# Side-chain swaps in a nanobody against TeaD

The starting design is a nanobody modelled against TeaD, a TRAP-T-associated universal stress protein from Eubacteriales.

Target: MYKKALIALDGSAPSFRAVEAAIKMTGSIGEISLIYVVNLPHVNAPADGQIMDFFPPQYYKELTKTAQEVLDKAEQMLAPYHKTTKIIESGPPAETILHIAEKDHYDLIIMGSRGLNSIQKLFLGSVSNKVLSLAQPAVLLVK

Starting design: QVQLQESGGGLVQAGGSLRLSCAASGNYFLRFLMGWYRQAPGKEREFVAAIISIVNTKYADSVKGRFTISRDNAKNTVYLQMNSLKPEDTAVYYCASILLDYWGQGTQVTVSS

Backbone model:
């Protein structure tokens, strides 16, 4: 029995198959959180005194609208089986997933084996490969 | 279904400290672009501090070094630690989830000289 699972989504078909895998494991998972990580490379560099450039409401609303739609779809798929928590984070995807899993004490990570921009001929995307290599909890990669 | 509730405001002497809290409730929480704004009488609402990403926070120049924004994910709560308070910091302080255009009702901070 896994007490707390983190499902990482990016809107790709494999990420939604990760949700389907969690449904198949309904009796084996306690709590489920759904995470979408928005990668904002320009936010990773500190820029003192330029708060207005980081807070144009229209810019951030568009970036998070996709995240909300993906998470809402996953929540709807899981609703007959689990009450879920939806999380939107900003940062480098693999590092953010690993940090959240450790800090909030997840004992299972579920994710697609590849994301939206998979390189041809790779069976693992860069995010999933890094999470698998560095995670302390169990990782379920779904093709 | 996010609700924001501020607390921790009050009256304090110049040089003192206050810690504001913003509790978010519901089963949906946006972790980035959460922040604090303030509005003094007769002035426009101004930015104070925000959590931009898991690794990045931003502050208005007028509060840098004195105010610290932080969060407790387990409690779904964002904090504003305000140190070395000045009379110019007197305002109503608002917590905001900027992406959802949700604002708390505000908490009054008054700094006496």
């Amino acid at each position: 029995m896994y007490k707390k699972a983190l499902i990482a989504l990016d809107g790709s078909a494999p990420s939604f198959r990760a949700v389907e895998a969690a449904i198949k494991m309904t009796g084996s998972i306690g709590e489920i959180s759904l995470i979408y990580v928005v990668n904002l490379p320009h936010v990773n560099a500190p820029a003192d005194g330029q708060i207005m450039d980081f807070f144009p409401p229209q810019y951030y609303k568009e970036l998070t609208k996709t995240a909300q739609e993906v998470l809402d779809k996953a929540e709807q798929m899981l609703a007959p089986y689990h009450k879920t928590t939806k999380i939107i984070e900003s940062g480098p995807p693999a590092e953010t997933i690993l940090h959240i899993a450790e800090k909030d004490h997840y004992d299972l990570i579920i994710m697609g084996s590849r994301g939206l921009n998979s390189i041809q001929k790779l069976f693992l995307g860069s995010v999933s490969n890094k999470v698998l290599s560095l995670a302390q909890p169990a990782v379920l990669l779904v093709k | 279904q996010v609700q924001l509730q501020e607390s921790g405001g009050g009256l304090v002497q110049a040089g003192g400290s206050l810690r504001l809290s913003c509790a978010a409730s519901g089963n949906y929480f946006l972790r980035f672009l959460m922040g604090w704004y303030r509005q003094a009488p007769g002035k426009e609402r101004e930015f104070v501090a925000a959590i931009i990403s898991i690794v990045n926070t931003k502050y208005a120049d007028s509060v840098k070094g004195r105010f610290t924004i932080s969060r407790d994910n387990a409690k779904n709560t964002v904090y504003l630690q305000m140190n070395s308070l000045k009379p110019e910091d007197t305002a109503v302080y608002y917590c905001a989830s900027i992406l959802l255009d949700y604002w708390g009702q505000g908490t009054q901070v008054t700094v006496s000289s």

Numbering is sequential along each chain and follows no antibody scheme. Structures and outcomes alike are computed rather than measured, with each effect resting on how a prediction model scores the interface.

The binder's CDR1 loop lies along a target strand, where Phe29 and Arg31 form backbone hydrogen bonds with target Lys86 and Ile88. Arg31 also makes salt bridges to target Glu89 and Asp104. Ile54 in CDR2 bonds to the backbone of target Ser90, while Leu99 in CDR3 rests on target Tyr60. Every swapped residue below belongs to the binder.

## Arginine in place of Ile54

Problem: What does arginine in place of Ile54, in CDR2, do?

Solution: It is predicted to diminish binding. Isoleucine packs against His99 and Ile100 on a target helix, whereas arginine yields no reliable pose. A long, charged side chain probably suits this partly nonpolar spot poorly.

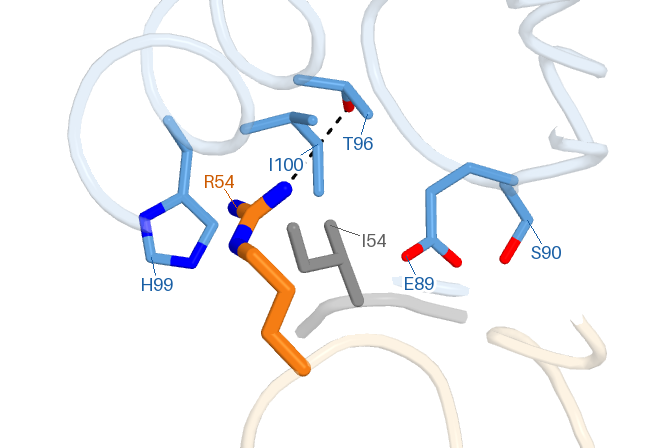
Arginine in place of Ile54 near target His99 and Ile100, with the old side chain gray, the new one orange and target residues blue. Throughout, dashed lines are the polar contacts of just the one model drawn; the description keeps to bonds found in a majority of the models.

## Isoleucine in place of Leu33

Problem: How does isoleucine in place of Leu33, in CDR1, fare?

Solution: The variant ranks about level. Leucine's packing on target Tyr60 gives way to glancing contact with target Leu40 and Ser90, so that packing appears dispensable.

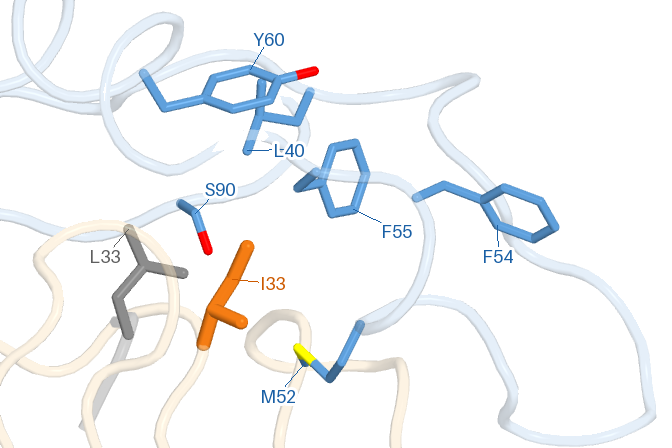
Isoleucine in place of Leu33, with target Leu40, Tyr60 and Ser90.

## Swaps at Arg31, Asn56 and Leu100

Problem: What follows from glutamine in place of Arg31, serine in place of Asn56 and aspartate in place of Leu100?

Solution: The variant is inferior by the score and has no dependable pose. Only Arg31 holds steady target contacts beforehand, making its salt bridges a plausible loss, though the swaps cannot be separated here.

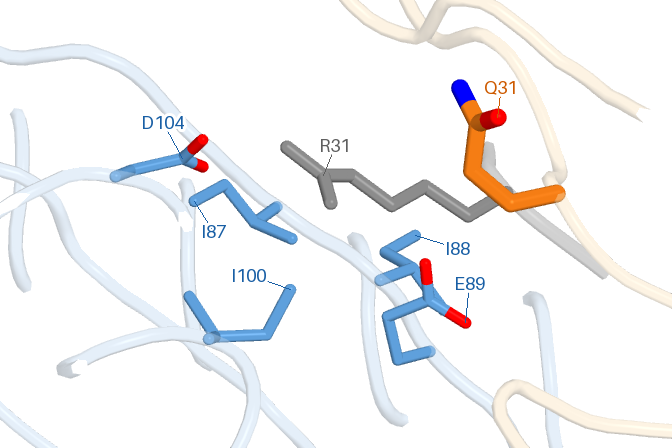
Glutamine in place of Arg31, with target Glu89 and Asp104.

## Glutamine in place of Phe29

Problem: What about glutamine in place of Phe29, in CDR1?

Solution: It is predicted to boost binding greatly, and this variant becomes the working design. Phenylalanine offers only a backbone bond to target Lys86. Glutamine keeps it, adds another to target Ile88 and packs on Thr85 and Ile87, while binder Tyr28 gains target Leu71 and Ile88. The slimmer, flexible side chain may let the loop settle closer to the strand.

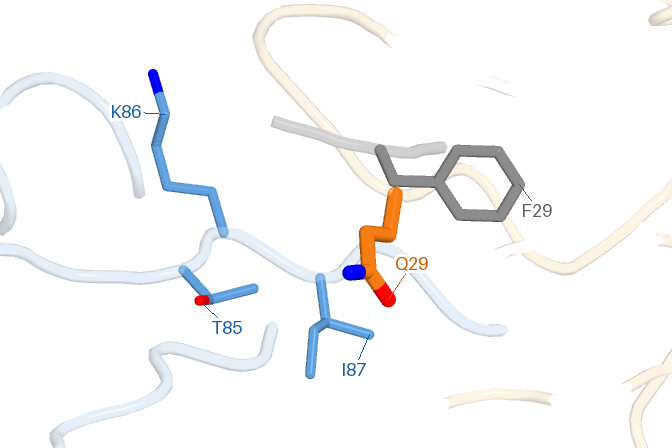
Glutamine in place of Phe29, with target Thr85, Lys86 and Ile87.

## Aspartate in place of Leu33

Problem: Does aspartate in place of Leu33 matter?

Solution: The score barely moves. Leucine, now resting on target Ile51, yields to a charged residue with no steady target contact. Binder Leu100 gains target Tyr60 and Lys61, perhaps compensating.

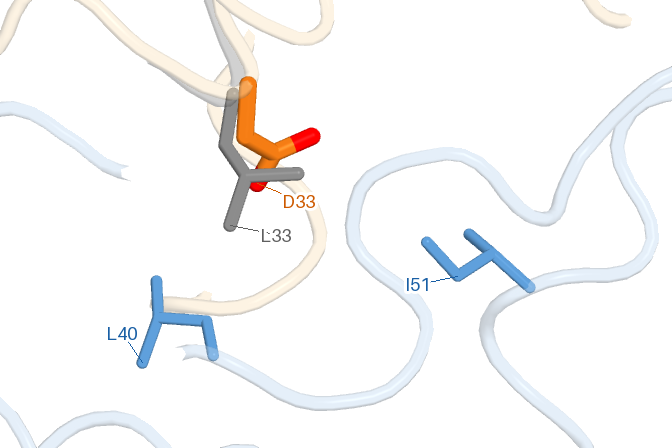
Aspartate in place of Leu33, with target Leu40 and Ile51.

## Glutamine in place of Arg31

Problem: What does glutamine in place of Arg31 do alone?

Solution: The variant ranks far lower. Neutral glutamine still touches target Ile87 but loses the Asp104 salt bridge and Ile88 backbone bond. Binder Tyr28 also leaves its target helix, suggesting that arginine helps position the whole loop.

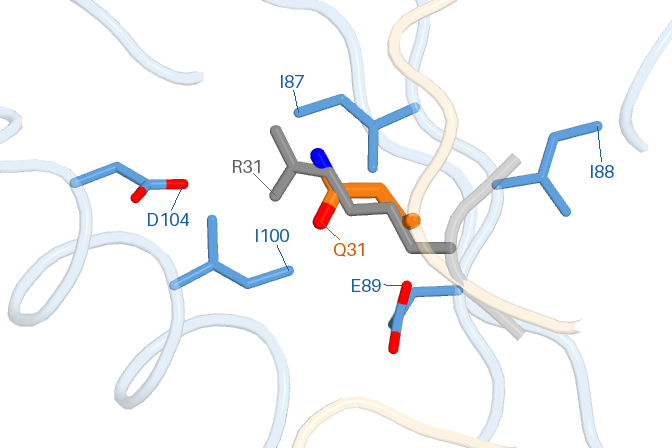
Glutamine in place of Arg31, with target Ile87, Ile88 and Asp104.

## Alanine in place of Ile54

Problem: How does alanine in place of Ile54 compare?

Solution: Predicted binding is essentially unchanged. Isoleucine's backbone bond to target Ser90 and packing on Thr96 and His99 dwindle to light touches. The site apparently accepts a small side chain more readily than a long, charged one.

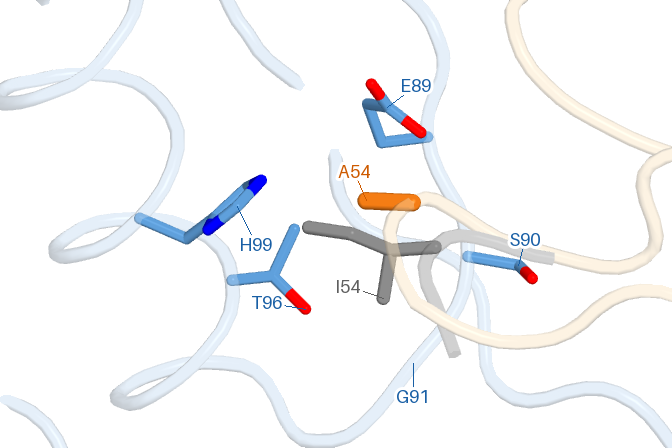
Alanine in place of Ile54, with target Ser90, Thr96 and His99.

## Lysine in place of Arg31

Problem: What happens with lysine in place of Arg31?

Solution: Predicted binding diminishes sharply, and no reliable pose emerges. Positive charge alone seems insufficient. Arginine's longer reach and flat guanidinium group, which can donate several hydrogen bonds, probably suit target Asp104 better.

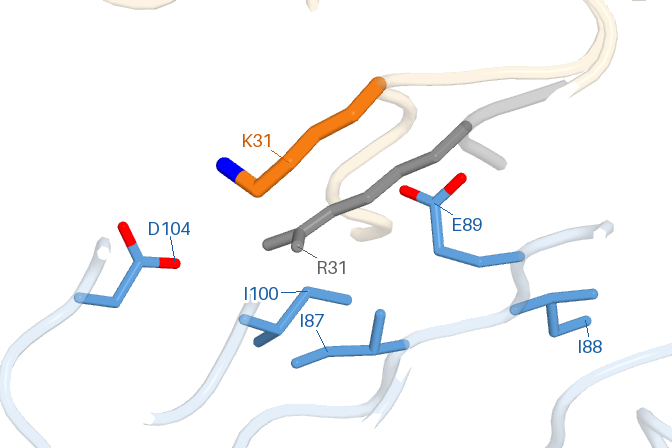
Lysine in place of Arg31, with target Glu89 and Asp104.

## Swaps at Gln29, Asn56 and Asp101

Problem: How do phenylalanine in place of Gln29, arginine in place of Asn56 and glycine in place of Asp101 fare together?

Solution: The variant is far inferior by the score. The pose shifts, and binder positions 29 and 31 both lose their backbone bonds to target Ile88. The other swaps, in CDR2 and CDR3, make faint contacts at most. Restoring phenylalanine is a likely cause, though it is not isolated here.

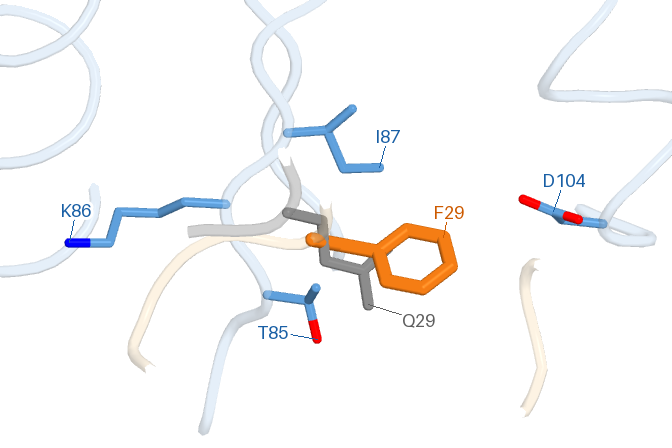
Phenylalanine in place of Gln29, with target Thr85, Lys86 and Ile87.

## Swaps at Asn27, Tyr28 and Phe32

Problem: What comes of arginine in place of Asn27, leucine in place of Tyr28 and lysine in place of Phe32, all in CDR1?

Solution: The variant ranks much lower, with no trustworthy pose. Asn27 only grazes the target, but Tyr28 packs between helix and strand and hydrogen-bonds to target Asp72, while Phe32 covers target Leu40 and Ile88. Losing both rings may be costly, although no single swap can be blamed.

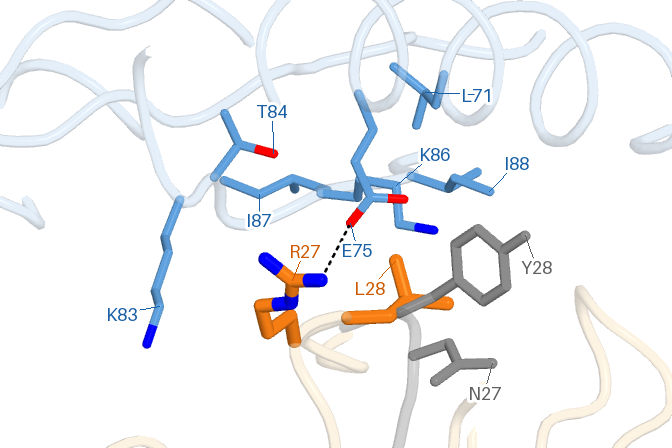
Leucine in place of Tyr28 and arginine in place of Asn27, with target Leu71, Glu75 and Lys86.

## Isoleucine in place of Phe32

Problem: What does isoleucine in place of Phe32 do?

Solution: It is predicted to diminish binding greatly. Contact with target Glu89 and Ser90 survives, but Leu40 and Ile88 are lost and the pose shifts. Spanning those nonpolar residues seems to take a broad ring.

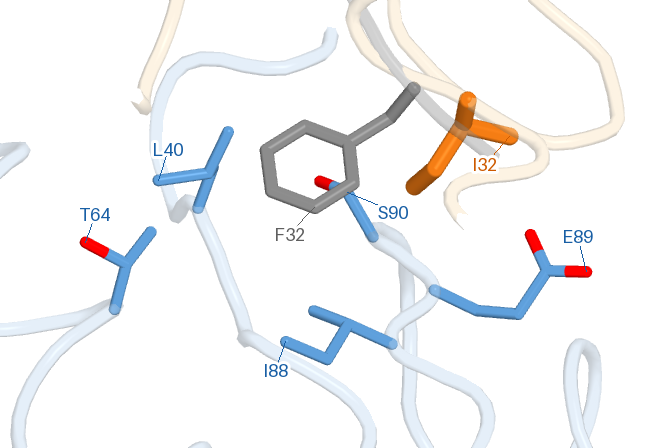
Isoleucine in place of Phe32, with target Leu40, Ile88 and Ser90.

## Glutamine in place of Ser53

Problem: How does glutamine in place of Ser53, in CDR2, rank?

Solution: It roughly ties with the working design. Both polar residues rest on target Ser90, and the extra length finds no new partner.

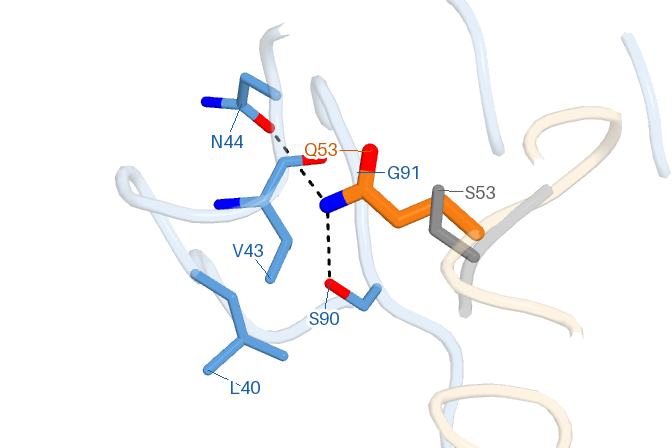
Glutamine in place of Ser53, with target Asn44 and Ser90.

## Leucine in place of Ile52

Problem: Does leucine in place of Ile52, in CDR2, change anything?

Solution: The score stays about the same. Isoleucine only brushes target Ile51 and leucine has no steady contact, so little seems to be at stake.

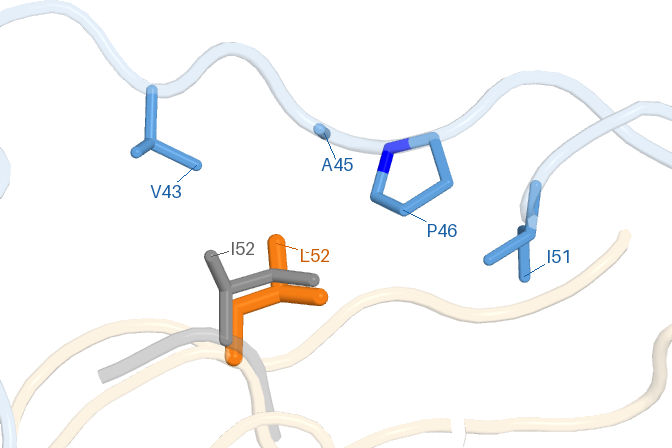
Leucine in place of Ile52, with target Val43 and Ile51.

## Swaps at Leu33, Ile52 and Lys58

Problem: What results from methionine in place of Leu33, valine in place of Ile52 and arginine in place of Lys58?

Solution: The variant is superior by the score and becomes the working design. Methionine retains target Ile51, valine grazes Val43 and Ser90, and arginine keeps Ala45 but drops Asn44. Elsewhere, binder Val55 gains target His99, and binder Leu100 gains target Tyr60 and Lys61. The benefit may be indirect, and no one swap earns the credit.

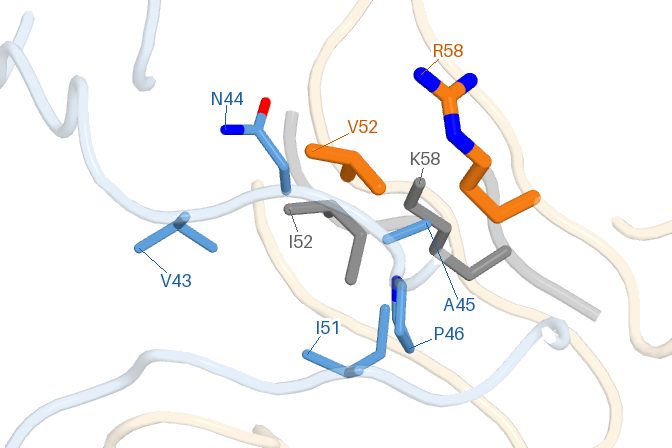
Arginine in place of Lys58 and valine in place of Ile52, with target Val43, Asn44 and Ala45.

## Asparagine in place of Ser53

Problem: What is the effect of asparagine in place of Ser53?

Solution: The variant ranks higher and is carried forward as the working design. Both residues merely skim target Glu89 and Ser90, so the contacts do not explain the gain.

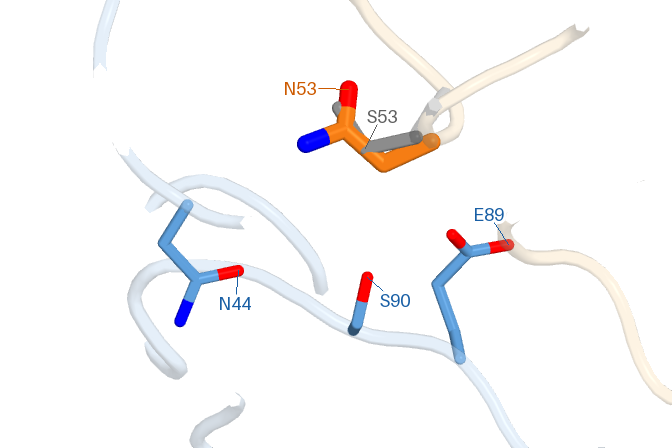
Asparagine in place of Ser53, with target Glu89 and Ser90.

## Arginine in place of Leu30

Problem: How does arginine in place of Leu30, in CDR1, fare?

Solution: Predicted binding diminishes steeply. Leucine packs on target Ile88, which arginine hardly reaches. The pose shifts, and binder Arg31 loses its backbone bond to that residue. A nonpolar partner for Ile88 probably keeps the loop seated.

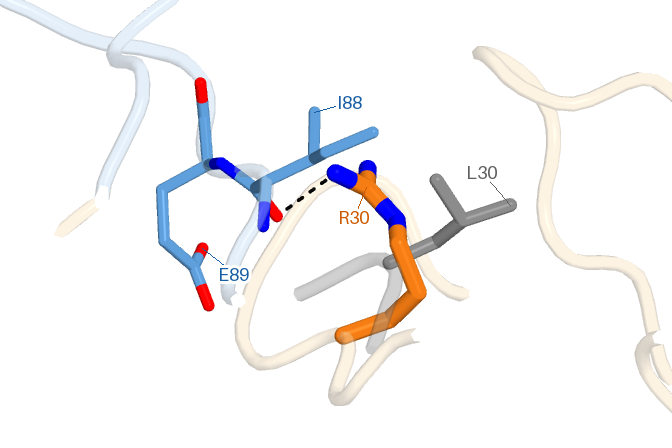
Arginine in place of Leu30, with target Ile88 and Glu89.

## What the predictions favor

The best design carries Gln29, Met33, Val52, Asn53 and Arg58. It ranks far higher than the start, with a confidently predicted interface.

Final design: QVQLQESGGGLVQAGGSLRLSCAASGNYQLRFMMGWYRQAPGKEREFVAAIVNIVNTRYADSVKGRFTISRDNAKNTVYLQMNSLKPEDTAVYYCASILLDYWGQGTQVTVSS

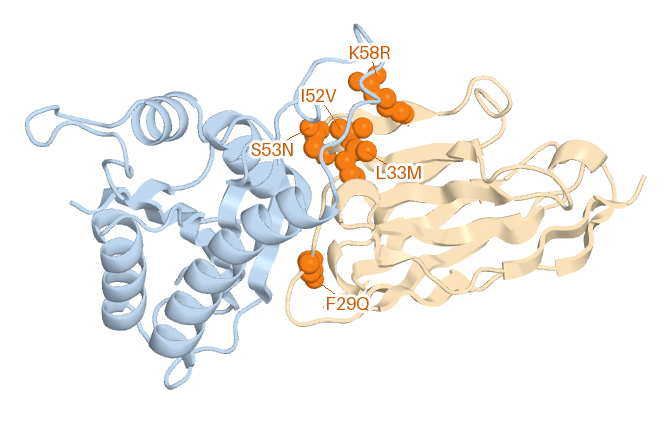
The whole final complex, with the target pale blue, the binder pale orange and side chains that differ from the start as orange spheres.

The predictions favor a CDR1 bonded backbone to backbone with target Lys86 and Ile88. On the binder, that means glutamine at 29, nonpolar leucine at 30, arginine at 31 facing target Asp104, and an aromatic ring at 32 over target Leu40 and Ile88. Tyr28 contacts the neighboring target helix, though its contribution is never isolated.

Binder positions 33 and 52 appear tolerant, 53 does best with asparagine, and 54 accepts isoleucine or alanine. The predictions disfavor arginine at 30 or 54, phenylalanine at 29, a smaller aliphatic residue at 32, and glutamine or even lysine in place of Arg31.